# Mutating a nanobody against an ANTAR domain-containing protein

The target is an ANTAR domain-containing protein from Streptomyces.

Target sequence: MAFFAISRSRPLTLLSAADLATENERLERECEQLRRAVASHAVVDQALGAVVALGQIAPEEAWRALRDVSQRTNTKLRTVAEHVLAFAQGAELPEAERLELRRAIARYRR

Starting nanobody, numbered sequentially like the target: QVQLVESGGGVVQPGRSLRLSCAASGSTSKINILGWYRQAPGKQRELVASIVIGLELENYADSVKGRFTISRDNSKNTMYLQMNSLKPEDTAVYYCYAKEVIRYPDGRVIVRDYWGQGTQVTVSS

A model of the two together, with the target as the first chain:
């Protein structure tokens, strides 16, 4: 049994039931990857807002501060973002990250 | 909620010193920034000094650097502004200020500001 389907990346093609199941599995994996990417951006954006508030600096400067901390401590940006959000809620920052965040805010605040 | 009460204002001669106090009460454990603002007649409220809790990063207005010092006593939930070498230009109502950064379970991040009622500082001969 064959089906005709339209794909964004391919012209009209003849698909079997097994081909449709395979394509559905691929799309489900792609959706999950996109969901994870969106969630990661949300955490970094939240931390950006926290740094704007803590440092009283512009959003672009807050982004640079997060990037600087990430690079100088060799820590993934998402991990720094999670630590900063926890810090805003009363947790302690890892010492290296605390020092680099302090330096970054002071650098951009003037 | 957080309540802030200033004290220590008054009338002093130029060159003298004052120490302002700010007592914080209520849910103070999540305060991220403490500071002082001032407003002279006919002027906008301006930052005088602030400190980022946990980073211990102080910030001062250029007009007060070297003369004013912000500090705090965690055991009493009290913040201080030591004002030395006072000038007539320092005459203003001084406000204690606190900022809290709040992350809700749904991921929203908001900022909540708290203000004291103000205490008058007058520097004149």
């Amino acid at each position: 049994m064959a089906f005709f389907a339209i794909s964004r990346s391919r012209p009209l093609t003849l698909l079997s039931a097994a081909d449709l199941a395979t394509e559905n599995e691929r799309l489900e994996r792609e959706c999950e990857q996109l969901r994870r990417a969106v969630a990661s951006h949300a955490v970094v954006d939240q931390a950006l807002g926290a740094v704007v508030a803590l440092g009283q600096i512009a959003p672009e400067e807050a982004w640079r501060a997060l990037r600087d901390v990430s690079q100088r401590t060799n820590t993934k940006l998402r991990t720094v973002a999670e630590h900063v959000l926890a810090f805003a809620q009363g947790a302690e920052l890892p010492e290296a990250e605390r020092l680099e965040l302090r330096r970054a805010i002071a650098r951009y605040r003037r | 909620q957080v309540q802030l009460v200033e004290s220590g204002g008054g009338v002093v001669q130029p060159g003298r010193s004052l120490r302002l106090s700010c007592a914080a009460s209520g849910s103070t454990s999540k305060i991220n920034i403490l500071g002082w603002y001032r407003q002279a007649p006919g002027k906008q409220r301006e930052l005088v000094a602030s400190i980022v809790i946990g980073l211990e990063l102080e910030n001062y207005a250029d007009s007060v650097k070297g003369r004013f010092t912000i500090s705090r006593d965690n055991s009493k939930n009290t913040m201080y502004l030591q004002m030395n070498s006072l000038k007539p230009e320092d005459t203003a109502v001084y406000y204690c200020y606190a900022k809290e950064v709040i992350r809700y379970p749904d991921g929203r991040v908001i900022v909540r500001d708290y203000w004291g009622q103000g205490t008058q500082v007058t520097v004149s001969s």

All structures and mutation effects here are inferred from computer predictions, not measured.

## 1. Binder position 33

True or false: Ile33 to Lys would cost the binder some predicted binding. True, binding drops.

Both CDR1 side chains touch target Leu54, and lysine adds hydrogen bonds to that residue's backbone and to target Gln56. These may not repay the cost of placing a charge beside a hydrophobic residue.

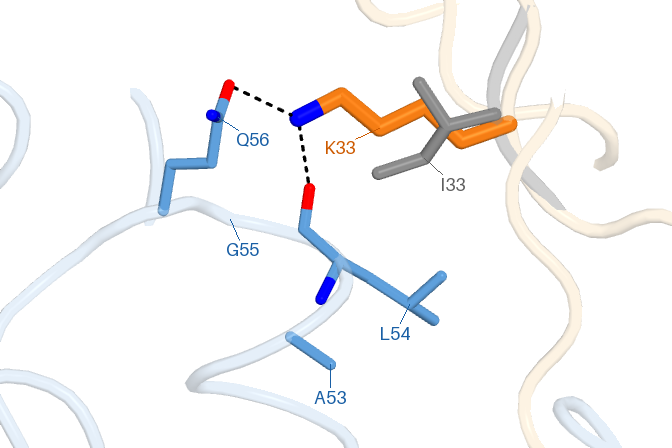
Ile33 to Lys, with the old side chain gray, the new one orange, and target residues including Leu54 and Gln56 blue. In every panel, a dashed line is a polar contact in that particular model; the discussion ignores those that don't recur across predictions.

## 2. Binder position 103

Assume Arg103 to Lys is introduced. Is binding predicted to drop? No, it stays about level, and the reference keeps arginine.

This CDR3 residue still rests against target Leu85 and Gln89 but loses its hydrogen bond to target Gln46, which suggests that bond is dispensable.

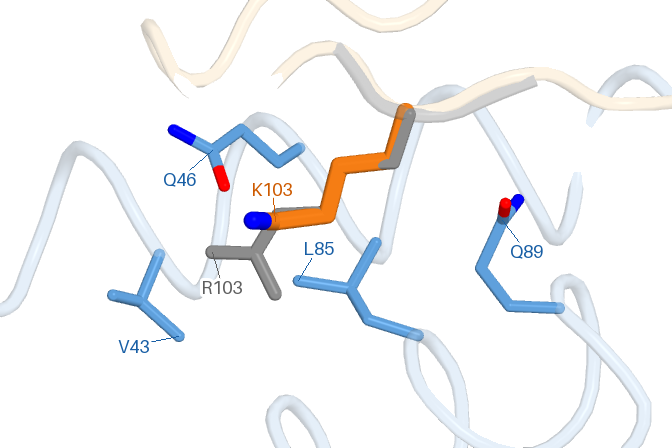
Arg103 to Lys beside target Gln46, Leu85 and Gln89.

## 3. Binder positions 57, 101 and 103

Would Leu57 to Glu, Val101 to Phe and Arg103 to Leu together help or hurt? They hurt predicted binding.

Glu57 forms a salt bridge with target Arg109 but leaves target Ile105. The bulkier Phe101 gains target Ala53 while losing Ala50, Ala88 and a backbone hydrogen bond to Gln89. Leu103 retains only target Gln89. No single mutation can take the blame.

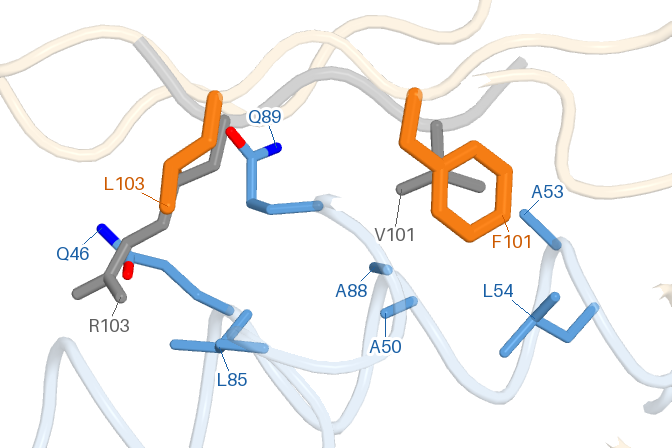
Val101 to Phe and Arg103 to Leu near target Ala53, Leu54 and Gln89.

## 4. Binder position 97

Does Tyr97 to Pro improve recognition of the target? No, predicted recognition is essentially unaffected, and tyrosine stays.

Neither residue makes steady contact from this CDR3 position. Elsewhere, new hydrogen bonds to target Gln56 may offset lost packing against target Ala50 and Leu54.

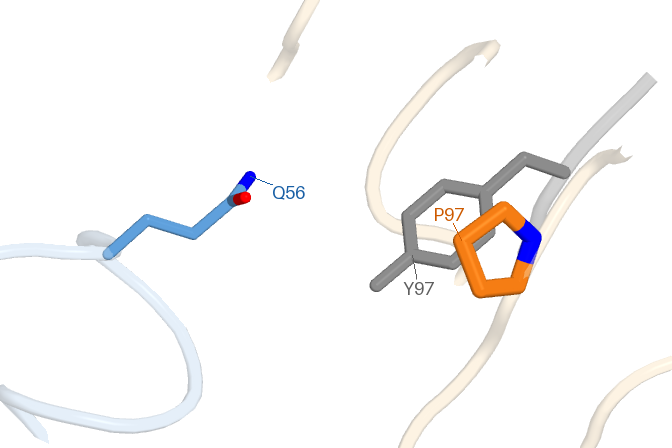
Tyr97 to Pro with target Gln56.

## 5. Binder positions 33, 56 and 102

Where does a variant with Ile33 to Glu, Glu56 to Arg and Ile102 to His stand? Far behind the reference in predicted binding.

Glu33 loses target Leu54, and His102 loses a marginal contact with target Gln89. Arg56 gives up a backbone hydrogen bond to target Arg102 and approaches target Arg98, where like charges may repel. The whole binder shifts, further obscuring each mutation's role.

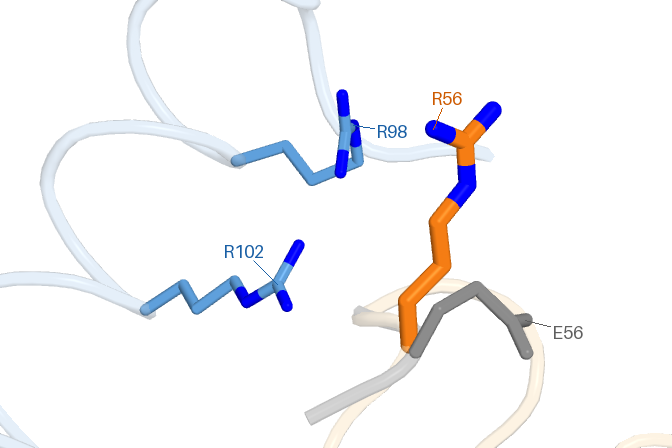
Glu56 to Arg near target Arg98 and Arg102.

## 6. Binder position 57

True or false: Leu57 to Gln would weaken predicted binding. True, and by a lot.

In CDR2, leucine lies against Arg102, Ile105 and Arg109 of a target helix. Glutamine keeps the first two, while binder Asn59 gains a hydrogen bond to the third. A polar amide may suit this surface poorly, though the contacts do not explain so large a loss.

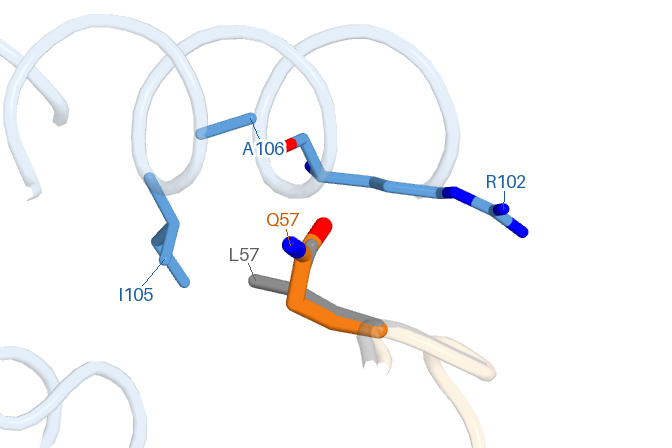
Leu57 to Gln near target Arg102 and Ile105, with the old binder overlaid on the new pose.

## 7. Binder position 55

Assume Leu55 to Tyr is introduced. Is binding predicted to drop? Yes, sharply.

This CDR2 leucine nestles among target Phe87, Arg98 and Leu101. The tyrosine variant cannot be placed reliably, so its contacts are unknown, but the ring may be too large for the space.

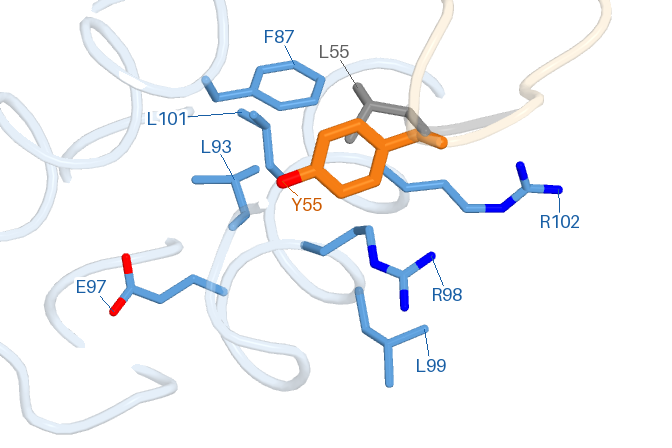
Leu55 to Tyr, overlaid on the earlier pose, near target Phe87, Arg98 and Leu101.

## 8. Binder position 56

Would Glu56 to Gln help or hurt the interaction? It is predicted to hurt.

The backbone hydrogen bond to target Arg102 gives way to a glancing contact. Glutamate's negative charge may help hold CDR2 against this arginine-rich helix.

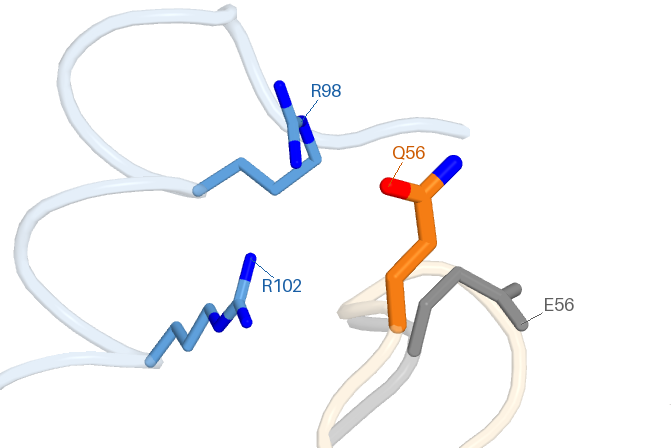
Glu56 to Gln beside target Arg98 and Arg102.

## 9. Binder position 99

Does Lys99 to Arg improve recognition? Yes, predicted recognition improves, and this variant becomes the reference.

Lysine simply touches target Ala53, whereas arginine hydrogen-bonds to its backbone. Binder Ile33, Val101 and Val109 also gain contacts with target Gln56, Ala53 and Ala50, respectively. Arginine's longer reach may help seat CDR3.

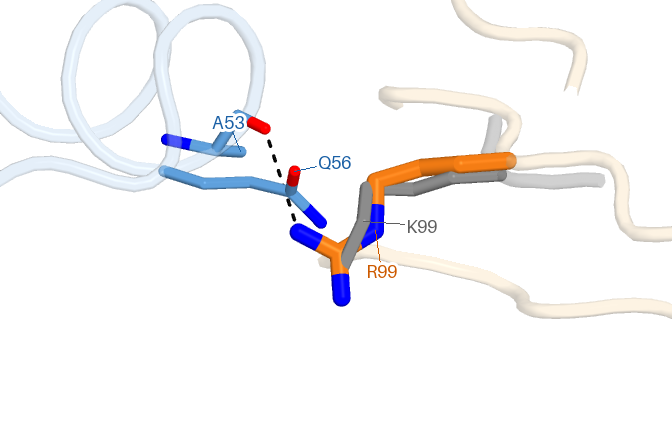
Lys99 to Arg near target Ala53 and Gln56.

## 10. Binder position 57

Where does the Leu57 to Gly variant stand in predicted binding? Behind the reference.

Lacking a side chain, glycine loses target Ile105 and only grazes target Arg102. Binder Val101 also leaves target Ala50. Leucine's hydrophobic bulk again appears useful.

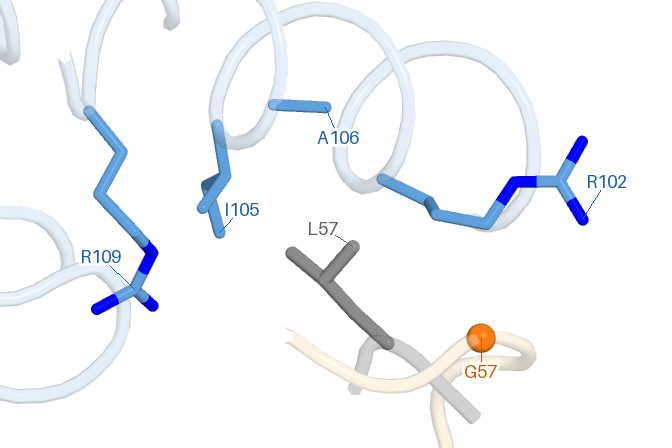
Leu57 to Gly beside target Arg102 and Ile105.

## 11. Binder position 58

True or false: Glu58 to Thr would cost some binding. False, predicted binding is retained, and the reference is unchanged.

A faint CDR2 contact with target Arg109 becomes a hydrogen bond from the binder's backbone, while binder Val101 loses target Ala53. The two effects may cancel.

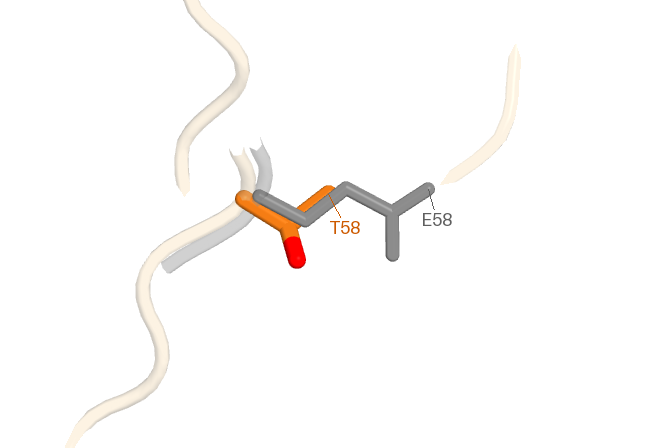
Glu58 to Thr, with no target residue close enough to draw.

## 12. Binder positions 57, 99 and 111

Assume Leu57 to Glu, Arg99 to Leu and Val111 to Trp arrive together. Is binding predicted to drop? Yes, steeply.

In the reference, Leu57 meets target Arg102 and Ile105, while binder Arg99 and Val111 both engage target Ala53. The variant has no dependable placement. Lost hydrophobic packing, a lost hydrogen bond and crowding by tryptophan are all possible causes.

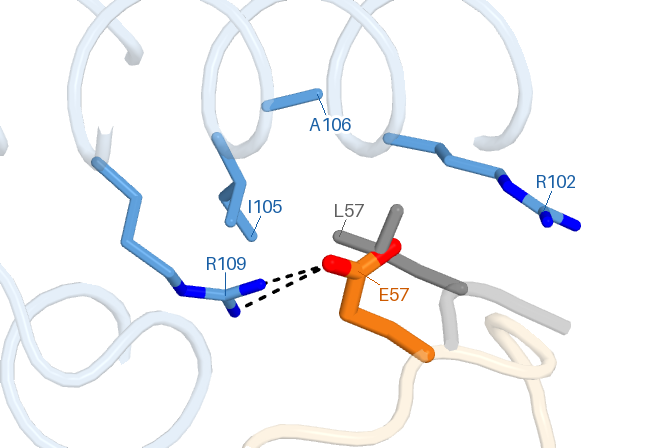
Leu57 to Glu with target Arg102, Ile105 and Arg109.

## 13. Binder position 103

Would Arg103 to Leu alone help or hurt? It helps predicted binding and joins Arg99 in the reference.

Leucine keeps target Leu85 and Gln89 and rests against target Gln46 instead of hydrogen-bonding to it. That glutamine now bonds to the backbones of binder Tyr104 and Arg108 in place of Gly107. A compact nonpolar side chain seems to fit, although binder Val101 loses some packing. The same mutation appears in variant 3, so a losing combination can hide a useful change.

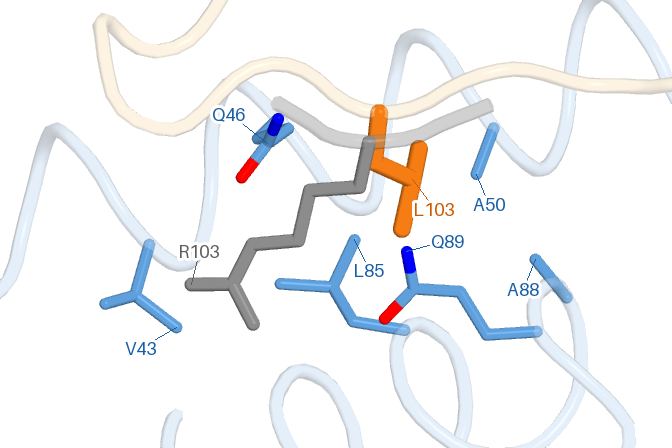
Arg103 to Leu among target Gln46, Leu85 and Gln89.

## 14. Binder positions 30, 52 and 104

Do Lys30 to His, Val52 to Ile and Tyr104 to Leu improve recognition? Yes, predicted recognition improves, and all three enter the reference.

His30 in CDR1 reaches target Gln89 and Gly90, where lysine has no steady contact. Ile52, one carbon larger than valine, settles against target Leu54 and Ile105. Leu104 preserves the backbone hydrogen bond to target Gln46. Added packing plausibly helps, but the credit cannot be divided.

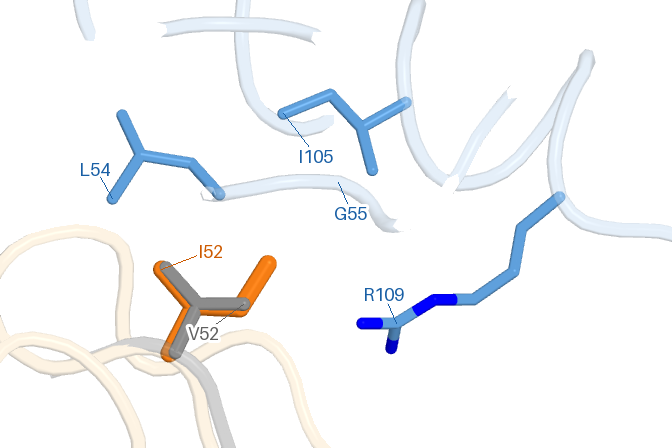
Val52 to Ile near target Leu54 and Ile105.

## 15. Binder positions 50, 57 and 109

Where does a variant with Ser50 to Glu, Leu57 to His and Val109 to Ile stand? Far behind the reference in predicted binding.

Unlike serine, Glu50 engages the target, with a hydrogen bond to Gln56 and a salt bridge to Arg109. However, His57 loses target Ile105, Ile109 loses target Gln46, and binder His30 and Ile52 lose packing. The new polar contacts apparently cannot compensate.

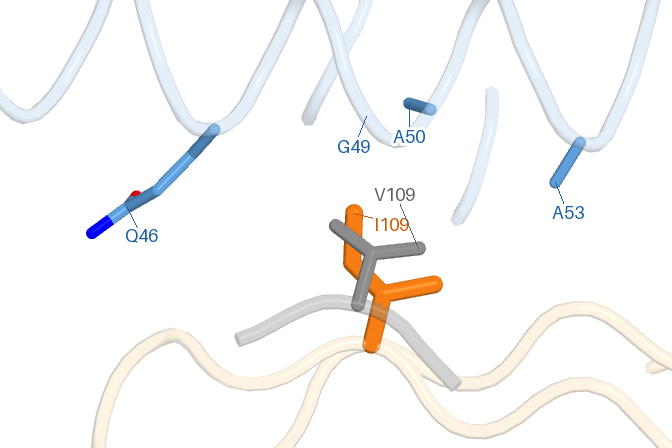
Val109 to Ile beside target Gln46, Gly49 and Ala50.

## 16. Binder position 55

True or false: Leu55 to Gln would cost predicted binding. True, the loss is large.

Leucine fits against target Phe87, Arg98 and Leu101, whereas the glutamine variant yields no trustworthy arrangement. Together with the tyrosine result, this suggests that both shape and hydrophobicity matter here.

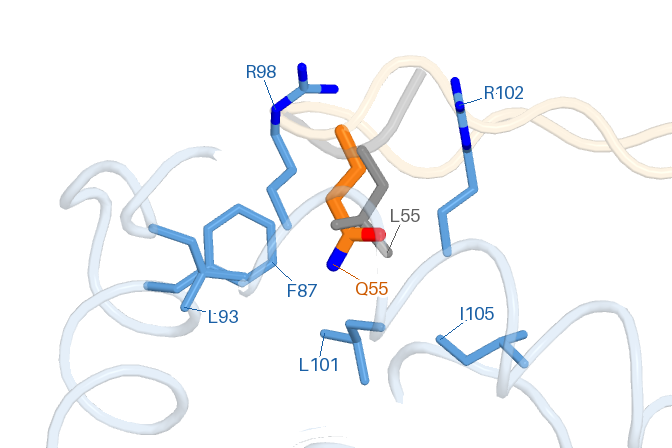
Leu55 to Gln with target Phe87, Arg98 and Leu101.

## What this target wants from a binder

The best design carries Lys30 to His, Val52 to Ile, Lys99 to Arg, Arg103 to Leu and Tyr104 to Leu. It is predicted to bind far better than the starting nanobody, with a confidently modelled interface.

Final sequence: QVQLVESGGGVVQPGRSLRLSCAASGSTSHINILGWYRQAPGKQRELVASIIIGLELENYADSVKGRFTISRDNSKNTMYLQMNSLKPEDTAVYYCYAREVILLPDGRVIVRDYWGQGTQVTVSS

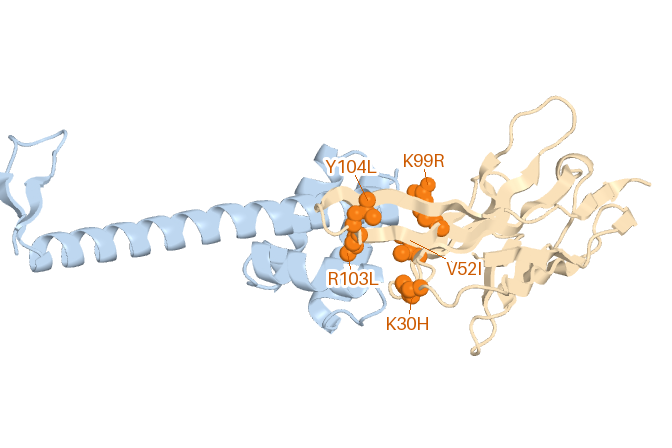
The final complex, with the target pale blue, the binder pale orange and the mutated side chains as orange spheres.

The predictions favor hydrophobic packing from CDR2, with Leu55 against target Phe87 and Leu101, and Leu57 against target Ile105. Between these leucines, they prefer acidic Glu56 near the target's arginines. Binder Asn32, Ile33, Ile52 and Val101 surround target Leu54, while binder His30 reaches target Gln89 and Gly90.

In CDR3, they favor arginine at 99, bonding to the backbone of target Ala53, and leucine at 103, against target Leu85 and Gln89. Binder Val109 and the Leu104 backbone engage target Gln46.

The predictions argue against tyrosine or glutamine at binder position 55, glutamine or glycine at 57, lysine at 33, and removing the negative charge at 56. Extra hydrogen bonds and salt bridges do not rescue the variants that give up Leu57.